Mutating a minibinder against ComK

The target was the ComK protein from Abyssicoccus albus.

Target sequence: MNYPFSPTSMYLMTNRDIQYKTKIVDVMNTEHYTEQSPYELLNQMLLILGTNIDCRKNQLKTYHDIHKFHPIVIDGMSREAYFPVKYYSRRNYDYINAKYFFGAKPYKDGTIITFNNDASLIVEAPYRFVLKQYEQTLRLIEYEYKVFEHRAIYQVNLNDPTKL

Starting binder sequence: SDSLFGEKLSVEEQLAIIEEQKDSLGGVTVESFVEFYKEDVEEGNLDADDEKFLKAMEGMSAEDKLKKIAELIPDRDMFMYYLFMYKKENQ

Here is the predicted structure of the unmutated complex.
């Protein structure tokens, strides 16, 4: 029953079921259930990429002054980054993939999120918090892109002495 | 860069917000909120900075602990979200 967490995943919902900790919904609106928590799924993806959540957390604290509700960038170049929106406890949040986020509107004391595929999701998190999480995530994506771009430009100049 | 976050809240502002929200949050107090925040840190994946933060708060009054917490919360909207979380845990 374990469907892999993939680049086509739109959001991860904490599931309180004993056996299946996470519901994953993808861009085809297919629901997948896994025994791993959202934290475990994100950390394993980062491990494949040669890092982990602790490294990302330290980066965010050191360079961005973000101490809680850490957005987790998977791949800034493809805009694949997850931000937490719903508190549940003990690192168990609902996570939204910024790549597929289209918009948000207030809904009662929570928020309705619309995705690029016209799907919508009601989250029990204040609208201003959801917006700040999304905008913060976009800034992290942009920062990673700018760092990568600057390093690539610098490397080209070092390999061509006539440009130094 | 353009900051998403407004100005950090003073301790006085945090105290005022807690008092304003007391009825909607089931009688939240400075003490109960500080303990909630501490427990949230302890439930996370503790790193050396988290342990240092928790140790630094030992023996402080609830208001002095709130001052330490205020240094970590970026603005009013994020503080209101911590109160929202408090409400969800204490319903």
């Amino acid at each position: 029953m374990n469907y892999p967490f993939s680049p086509t995943s739109m959001y991860l919902m904490t599931n309180r079921d004993i056996q299946y900790k996470t519901k994953i919904v993808d861009v085809m609106n297919t629901e997948h259930y896994t025994e791993q928590s959202p934290y475990e799924l994100l950390n394993q993806m980062l491990l494949i990429l040669g890092t982990n959540i602790d490294c990302r957390k330290n980066q965010l604290k050191t360079y961005h002054d973000i101490h809680k509700f850490h957005p987790i960038v998977i791949d800034g170049m493809s805009r694949e980054a997850y931000f937490p929106v719903k508190y549940y406890s003990r690192r168990n949040y609902d996570y939204i993939n910024a790549k597929y986020f289209f918009g948000a509107k207030p809904y009662k004391d929570g928020t309705i999120i619309t995705f690029n595929n016209d799907a919508s999701l009601i989250v029990e998190a204040p609208y201003r918090f959801v917006l700040k999480q999304y905008e913060q995530t976009l800034r992290l994506i942009e920062y990673e892109y700018k760092v990568f771009e600057h390093r690539a430009i610098y490397q080209v100049n070092l390999n061509d002495p006539t440009k130094l | 860069s353009d900051s998403l976050f407004g100005e950090k809240l003073s301790v006085e502002e945090q105290l005022a917000i807690i008092e304003e929200q007391k009825d909607s949050l089931g009688g939240v107090t400075v003490e109960s909120f500080v303990e909630f925040y501490k427990e949230d840190v302890e439930e996370g994946n503790l790193d050396a900075d988290d342990e240092k933060f928790l140790k630094a708060m030992e023996g402080m009054s609830a208001e002095d602990k709130l001052k330490k917490i205020a240094e970590l919360i970026p603005d009013r909207d994020m503080f209101m979200y911590y109160l929202f979380m408090y409400k969800k845990e204490n319903q």

All structures and outcomes here are model predictions, and none has been checked by experiment.

The first variant changed binder glutamate 43 to phenylalanine and aspartate 50 to phenylalanine. Glu43, in a loop, had only brushed target Tyr87, Ser89, Arg90 and Arg91, while Asp50, in helix 3, had formed a salt bridge with target Lys57. The variant ranked worse than the starting sequence, which remained the parent. It could not be placed reliably on the target. Losing two acids beside a basic surface was a plausible cause.

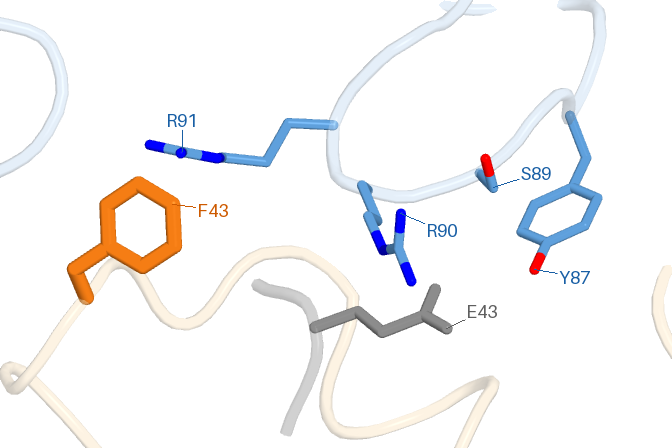
Glutamate 43 to phenylalanine, overlaid on the parent's pose near target Tyr87, Ser89, Arg90 and Arg91, with the old side chain gray, the new one orange and the target blue. Dashes in these pictures mark polar contacts in a single prediction; the description keeps to bonds found in a majority of the models.

Next came binder aspartate 47 to histidine and leucine 72 to tyrosine. Asp47 had reached from a loop to pair with target Lys57 and Lys61, and Leu72, in helix 4, had rested against target His67. The predicted effect was negative, so both were dropped. The binder's position was again uncertain. A mostly neutral histidine was probably a poor partner for lysines, though the bulky tyrosine may also have contributed.

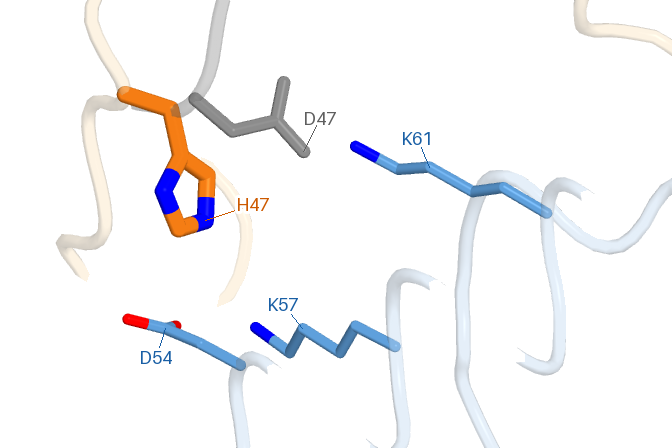
Aspartate 47 to histidine, with target Asp54, Lys57 and Lys61.

Binder valine 41 to isoleucine was combined with tyrosine 82 to phenylalanine. Val41, in helix 2, had grazed target Lys68, and Tyr82, in helix 5, had packed against target Phe69. This variant scored about level with the parent sequence and was not kept. Ile41 still grazed Lys68, while Phe82 touched Phe69 only lightly. Both mutations were conservative, and the tyrosine hydroxyl did not appear essential.

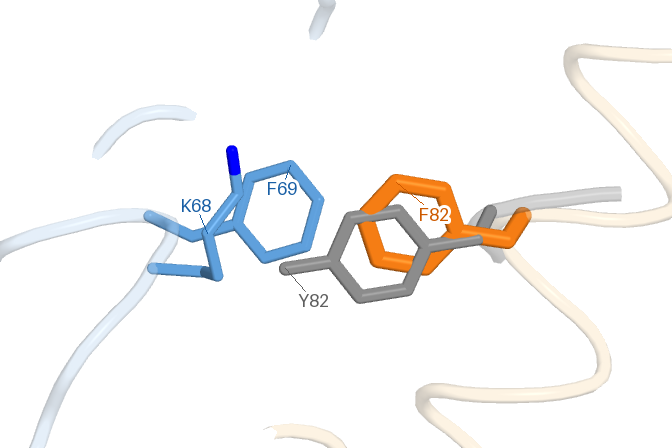
Tyrosine 82 to phenylalanine, with target Lys68 and Phe69.

Another variant took binder leucine 72 to glutamine and phenylalanine 84 to tryptophan. Leu72 had leaned on target His67, and Phe84, in helix 5, had covered target Glu124, Ala125 and Pro126. The pair was predicted to boost binding and became the parent sequence. Gln72 made light contact with target His67 and Lys68, and Trp84 lay against Glu124 and Pro126. Binder Ile73 also settled onto Lys68, while binder Asp50 lost its bridge to target Lys57. The broader ring may have suited the proline-containing patch, but neither mutation was tested alone.

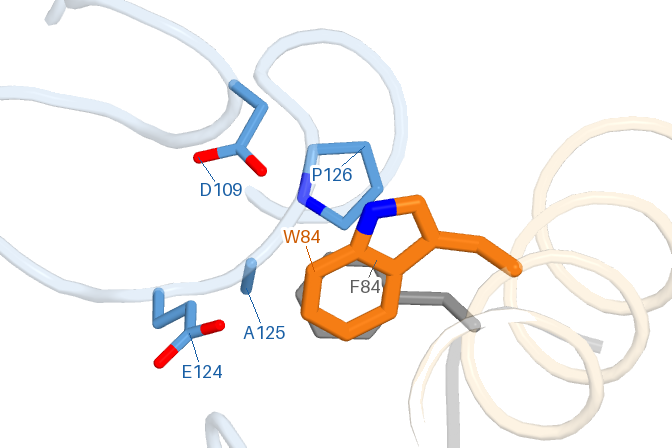
Phenylalanine 84 to tryptophan, with target Asp109, Glu124, Ala125 and Pro126.

Binder leucine 46 to proline, in a loop, came with asparagine 90 to glutamine, at the end of helix 5. Neither original residue had touched the target consistently. The variant scored above the parent sequence, and both mutations were carried forward. The new residues also stayed clear of the target, so contacts did not explain the gain. Proline might have stiffened the loop carrying binder Asp47.

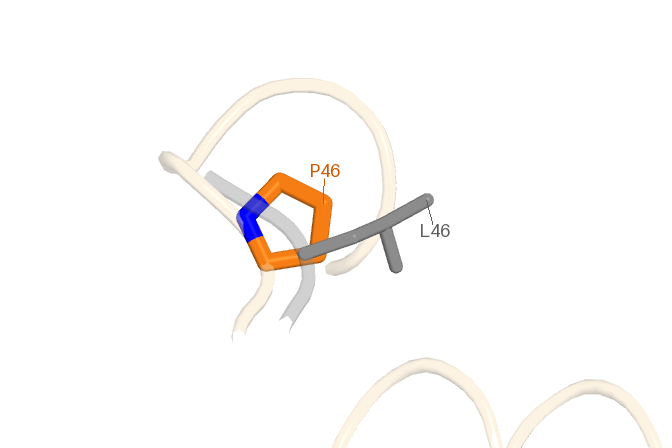
Leucine 46 to proline, with no target residue near enough to show.

The following mutations were binder isoleucine 73 to aspartate and methionine 78 to glutamine. Ile73, in a loop, had packed against target Lys68, and Met78, in helix 5, against target Phe69. The result was expected to be a weaker binder and was discarded. Asp73 only skimmed Lys68 and formed no salt bridge. Gln78 kept the Phe69 contact and added a hydrogen bond to the Lys68 backbone, which apparently did not make up for the lost hydrophobic surface.

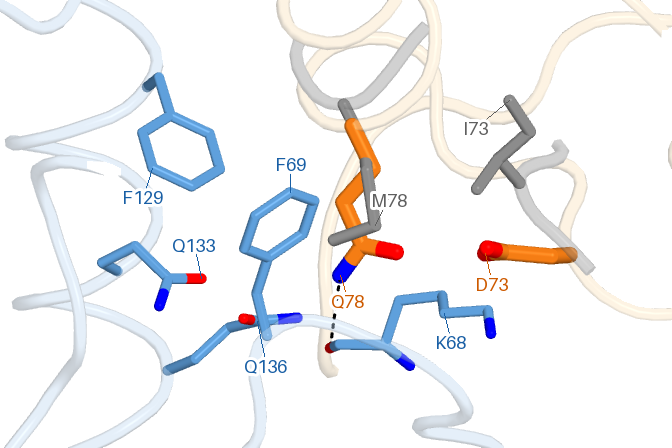
Methionine 78 to glutamine and isoleucine 73 to aspartate, with target Lys68, Phe69, Phe129, Gln133 and Gln136.

Binder glutamate 39 to arginine was then paired with tyrosine 81 to arginine. Glu39, in helix 2, had made a salt bridge with target Arg90. Tyr81, in helix 5, had nestled among target Phe69, Ala125, Pro126 and Phe129. This ranked far worse, leaving the parent sequence unchanged. No dependable binding arrangement emerged. Either mutation could have been responsible, since one put a positive charge opposite an arginine and the other put one into a hydrophobic pocket.

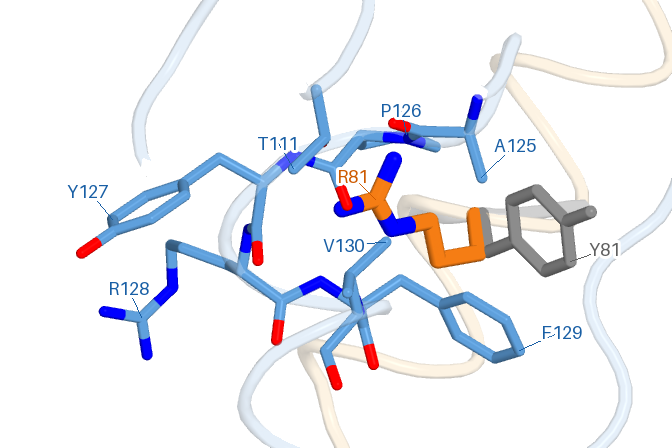
Tyrosine 81 to arginine, overlaid on the parent's pose, with target Thr111 and the stretch from Ala125 to Val130.

Binder valine 11 to phenylalanine, in helix 1, accompanied glutamate 71 to valine, in helix 4. Neither position had held a lasting contact with the target. The predicted effect was strongly positive, and this became the parent sequence. Phe11 remained off the interface, and Val71 just reached target Asp65. Elsewhere, binder Trp84 gained contact with target Tyr87, and binder Met78 left target Phe69. These small shifts hardly explained so large a gain. Better internal packing, or removal of an acid near Asp65, may have helped.

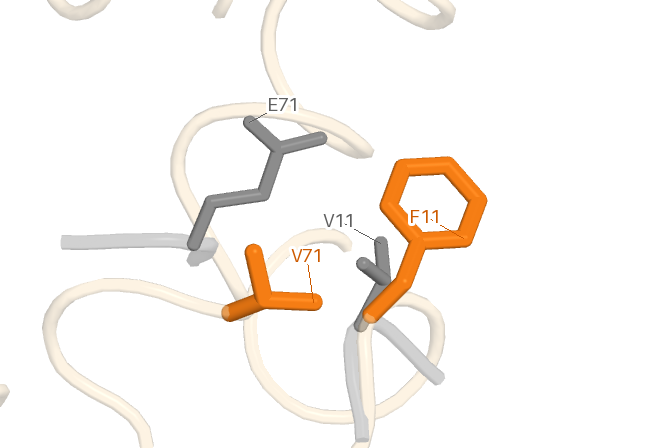
Glutamate 71 to valine and valine 11 to phenylalanine, with no target residue near enough to show.

The next variant carried binder valine 28 to leucine, in a loop, and lysine 65 to glutamine, in helix 4. Neither had been in regular contact with the target. It scored far below the parent sequence and was set aside. The new residues made no steady contacts either, but the binder moved. Its Asp40 and Asp50 lost salt bridges to target Arg90 and Lys61, respectively, and its Asp47 left target Asn58. Binder Asp49 picked up Lys61, and binder Met78 and Trp84 regained target Phe69 and Glu124. Any damage was presumably indirect.

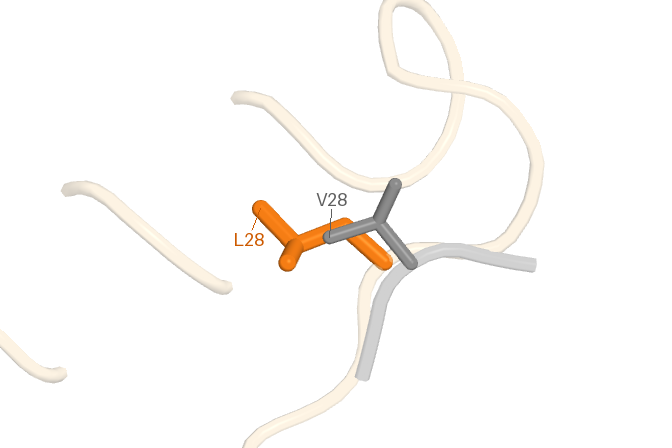
Valine 28 to leucine, with the old binder overlaid on the new pose and no target residue near enough to show.

Binder valine 28 to leucine appeared again, now with glutamine 14 to arginine and glutamine 21 to lysine in helix 1. None of these positions had engaged the target steadily. The variant ranked better and replaced the parent sequence. The mutated residues still made no stable contacts, but the binder shifted. Its Leu4 packed against target His64 and Leu140 and formed a backbone hydrogen bond to target Gln136, while its Asp40 and Glu43 lost salt bridges to target Arg90. The better-seated Leu4 may have outweighed those losses. Leu28 was evidently tolerable here, casting suspicion on Gln65 in the previous variant.

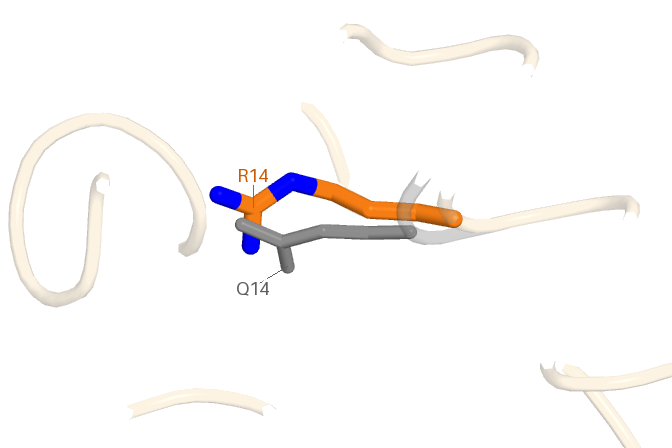
Glutamine 14 to arginine, with the old binder overlaid on the new pose and no target residue near enough to show.

Binder tyrosine 81 to leucine was tried with lysine 88 to tyrosine, both in helix 5. Tyr81 had packed against target Phe69, Tyr87, Ala125, Pro126 and Phe129 and hydrogen-bonded to the backbone of target Val85 and Tyr87. Lys88 had paired with target Asp109. The mutations were predicted to diminish binding sharply and were not retained. Leu81 touched target Phe69, Lys86, Pro126 and Phe129 but could not make the hydrogen bonds, and the new Tyr88 traded the salt bridge for packing on the target's own Tyr88. The binder also shifted, gaining some contacts elsewhere but losing Leu4's hold on target His64, Gln136 and Leu140. Hydrophobic contact alone seemed insufficient to replace the polar anchors.

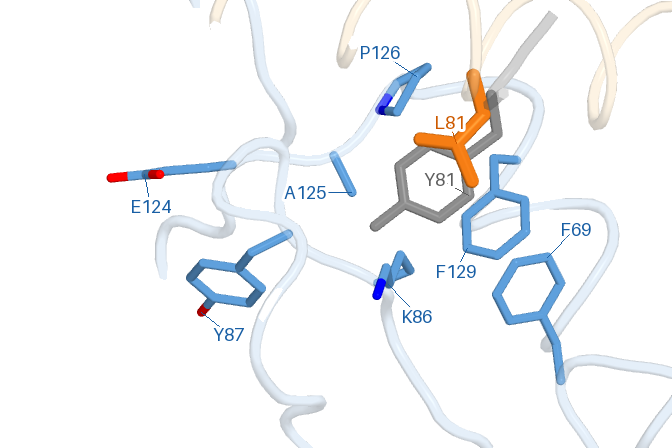
Tyrosine 81 to leucine, with target Phe69, Lys86, Tyr87, Glu124, Ala125, Pro126 and Phe129.

Then came binder aspartate 77 to tryptophan and lysine 88 to arginine. Asp77, in helix 5, had lain against target Arg128 and Lys132, and Lys88 had bridged to target Asp109. The variant scored far below the parent sequence, which stayed in place. Trp77 touched the same basic residues without offering a complementary charge. Arg88 paired with target Glu124 instead and came close to the positively charged target Lys86, while binder Leu4 lost target Leu140. Poorer charge matching at either site was a likely cause.

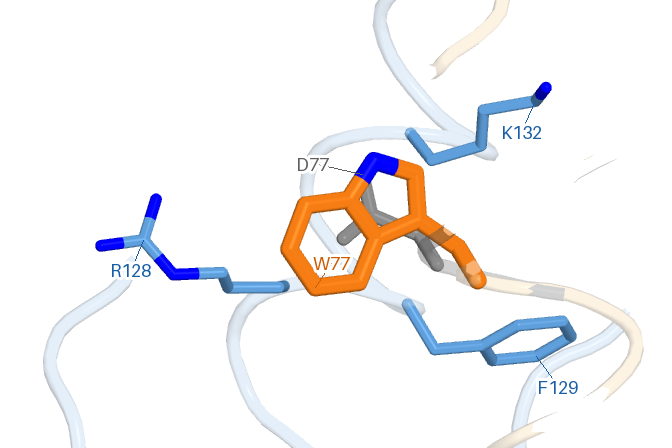
Aspartate 77 to tryptophan, with target Arg128, Phe129 and Lys132.

Binder leucine 4 to isoleucine was combined with aspartate 50 to asparagine. Leu4, in the N-terminal loop, had contacted target His64, Arg139 and Leu140, with its backbone bonded to target Gln136. Asp50 had by now paired with target Arg90. Predicted binding fell steeply, and neither mutation was kept. Ile4 retained only Arg139, and Asn50 had no consistent partner. Although both swaps looked mild, the altered branching probably fitted less well, and the neutral amide could not form a salt bridge.

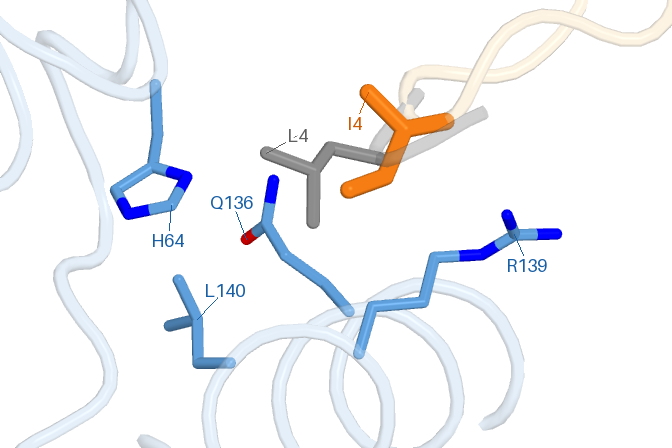
Leucine 4 to isoleucine, with target His64, Gln136, Arg139 and Leu140.

Another variant changed binder aspartate 75 to serine and tyrosine 81 to tryptophan. Asp75, in a loop, had touched target Lys132, and Tyr81 had filled its hydrogen-bonded pocket between target Phe69 and Pro126. It ranked far worse and was dropped. Ser75 lost contact, and Trp81 kept only target Phe129. As the binder moved, its Leu4 slid from target His64 and Leu140 toward Lys132 and Glu135. Tryptophan was probably too wide for the pocket and lacked the hydroxyl, though the missing acid may also have mattered.

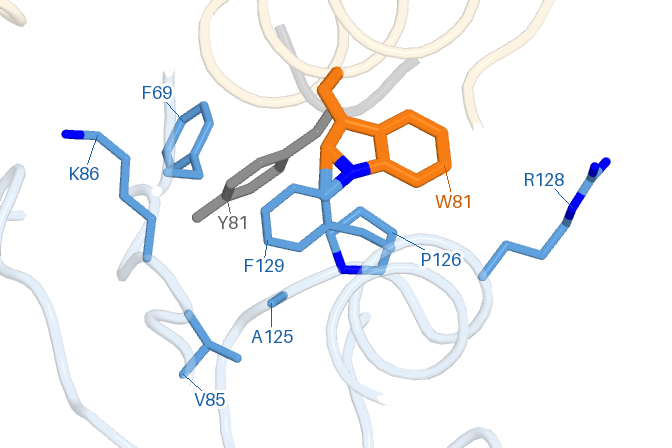
Tyrosine 81 to tryptophan, with target Phe69, Val85, Lys86, Ala125, Pro126, Arg128 and Phe129.

Binder aspartate 2 to tryptophan, valine 41 to tryptophan and tyrosine 81 to isoleucine were made together. Asp2, in the N-terminal loop, had brushed target Arg139, Val41 had grazed target Lys68 and Arg90, and Tyr81 had occupied its usual pocket. The predicted effect was strongly negative, so the parent sequence stood. The variant had no trustworthy placement on the target. Isoleucine lacked tyrosine's ring and reach, which was a likely problem, but the added tryptophans could also have interfered.

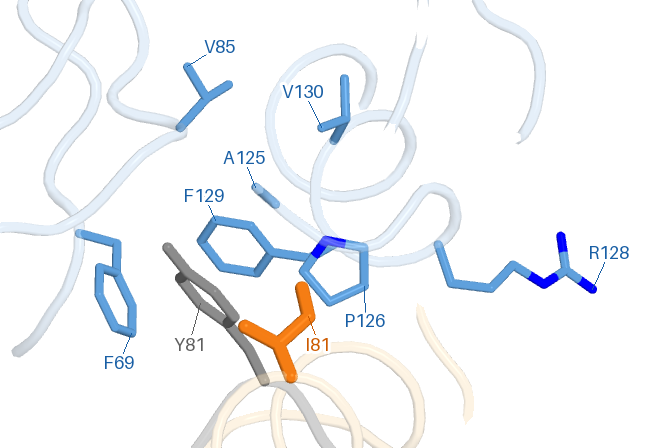
Tyrosine 81 to isoleucine, overlaid on the parent's pose, with target Phe69, Val85, Ala125, Pro126, Arg128, Phe129 and Val130.

The best design was the variant that introduced binder Arg14, Lys21 and Leu28, on top of Phe11, Pro46, Val71, Gln72, Trp84 and Gln90. It ranked far better than the start, and its interface was modelled with confidence.

Final binder sequence: SDSLFGEKLSFEERLAIIEEKKDSLGGLTVESFVEFYKEDVEEGNPDADDEKFLKAMEGMSAEDKLKKIAVQIPDRDMFMYYLWMYKKEQQ

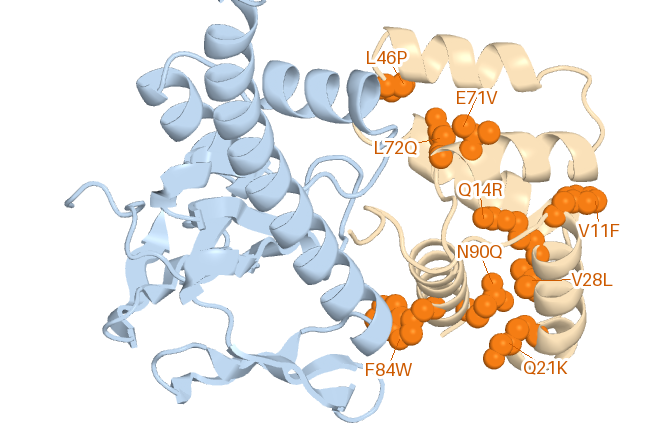
The final complex, with the target pale blue, the binder pale orange and side chains that differ from the start shown as orange spheres.

Overall, the predictions favored an interface built around binder helix 5. Tyr81 offered a ring for the pocket lined by target Phe69, Ala125, Pro126 and Phe129, and a hydroxyl suited to the backbone of target Val85 and Tyr87. Every variant replacing it fared far worse, though each carried other mutations. Around it, the favored binder residues were a large aromatic at 84 against target Glu124 to Pro126, methionine and an aromatic at 78 and 82 against target Phe69, and methionine at 85 against target Tyr87. Binder Ile73 against target Lys68 and binder Leu4 against target His64, Arg139 and Leu140 extended the packing.

At the rim, the predictions favored binder acids at 47, 49 and 50 facing target Lys61 and Arg90, acids at 75 and 77 by target Lys132 and Arg128, and lysine at 88 for target Asp109. They argued against removing those charges, making the hydrophobic contacts polar, or changing the shape of residues 4 and 81. Several gains came from mutations with little or no target contact, so positions away from the interface also appeared worth varying.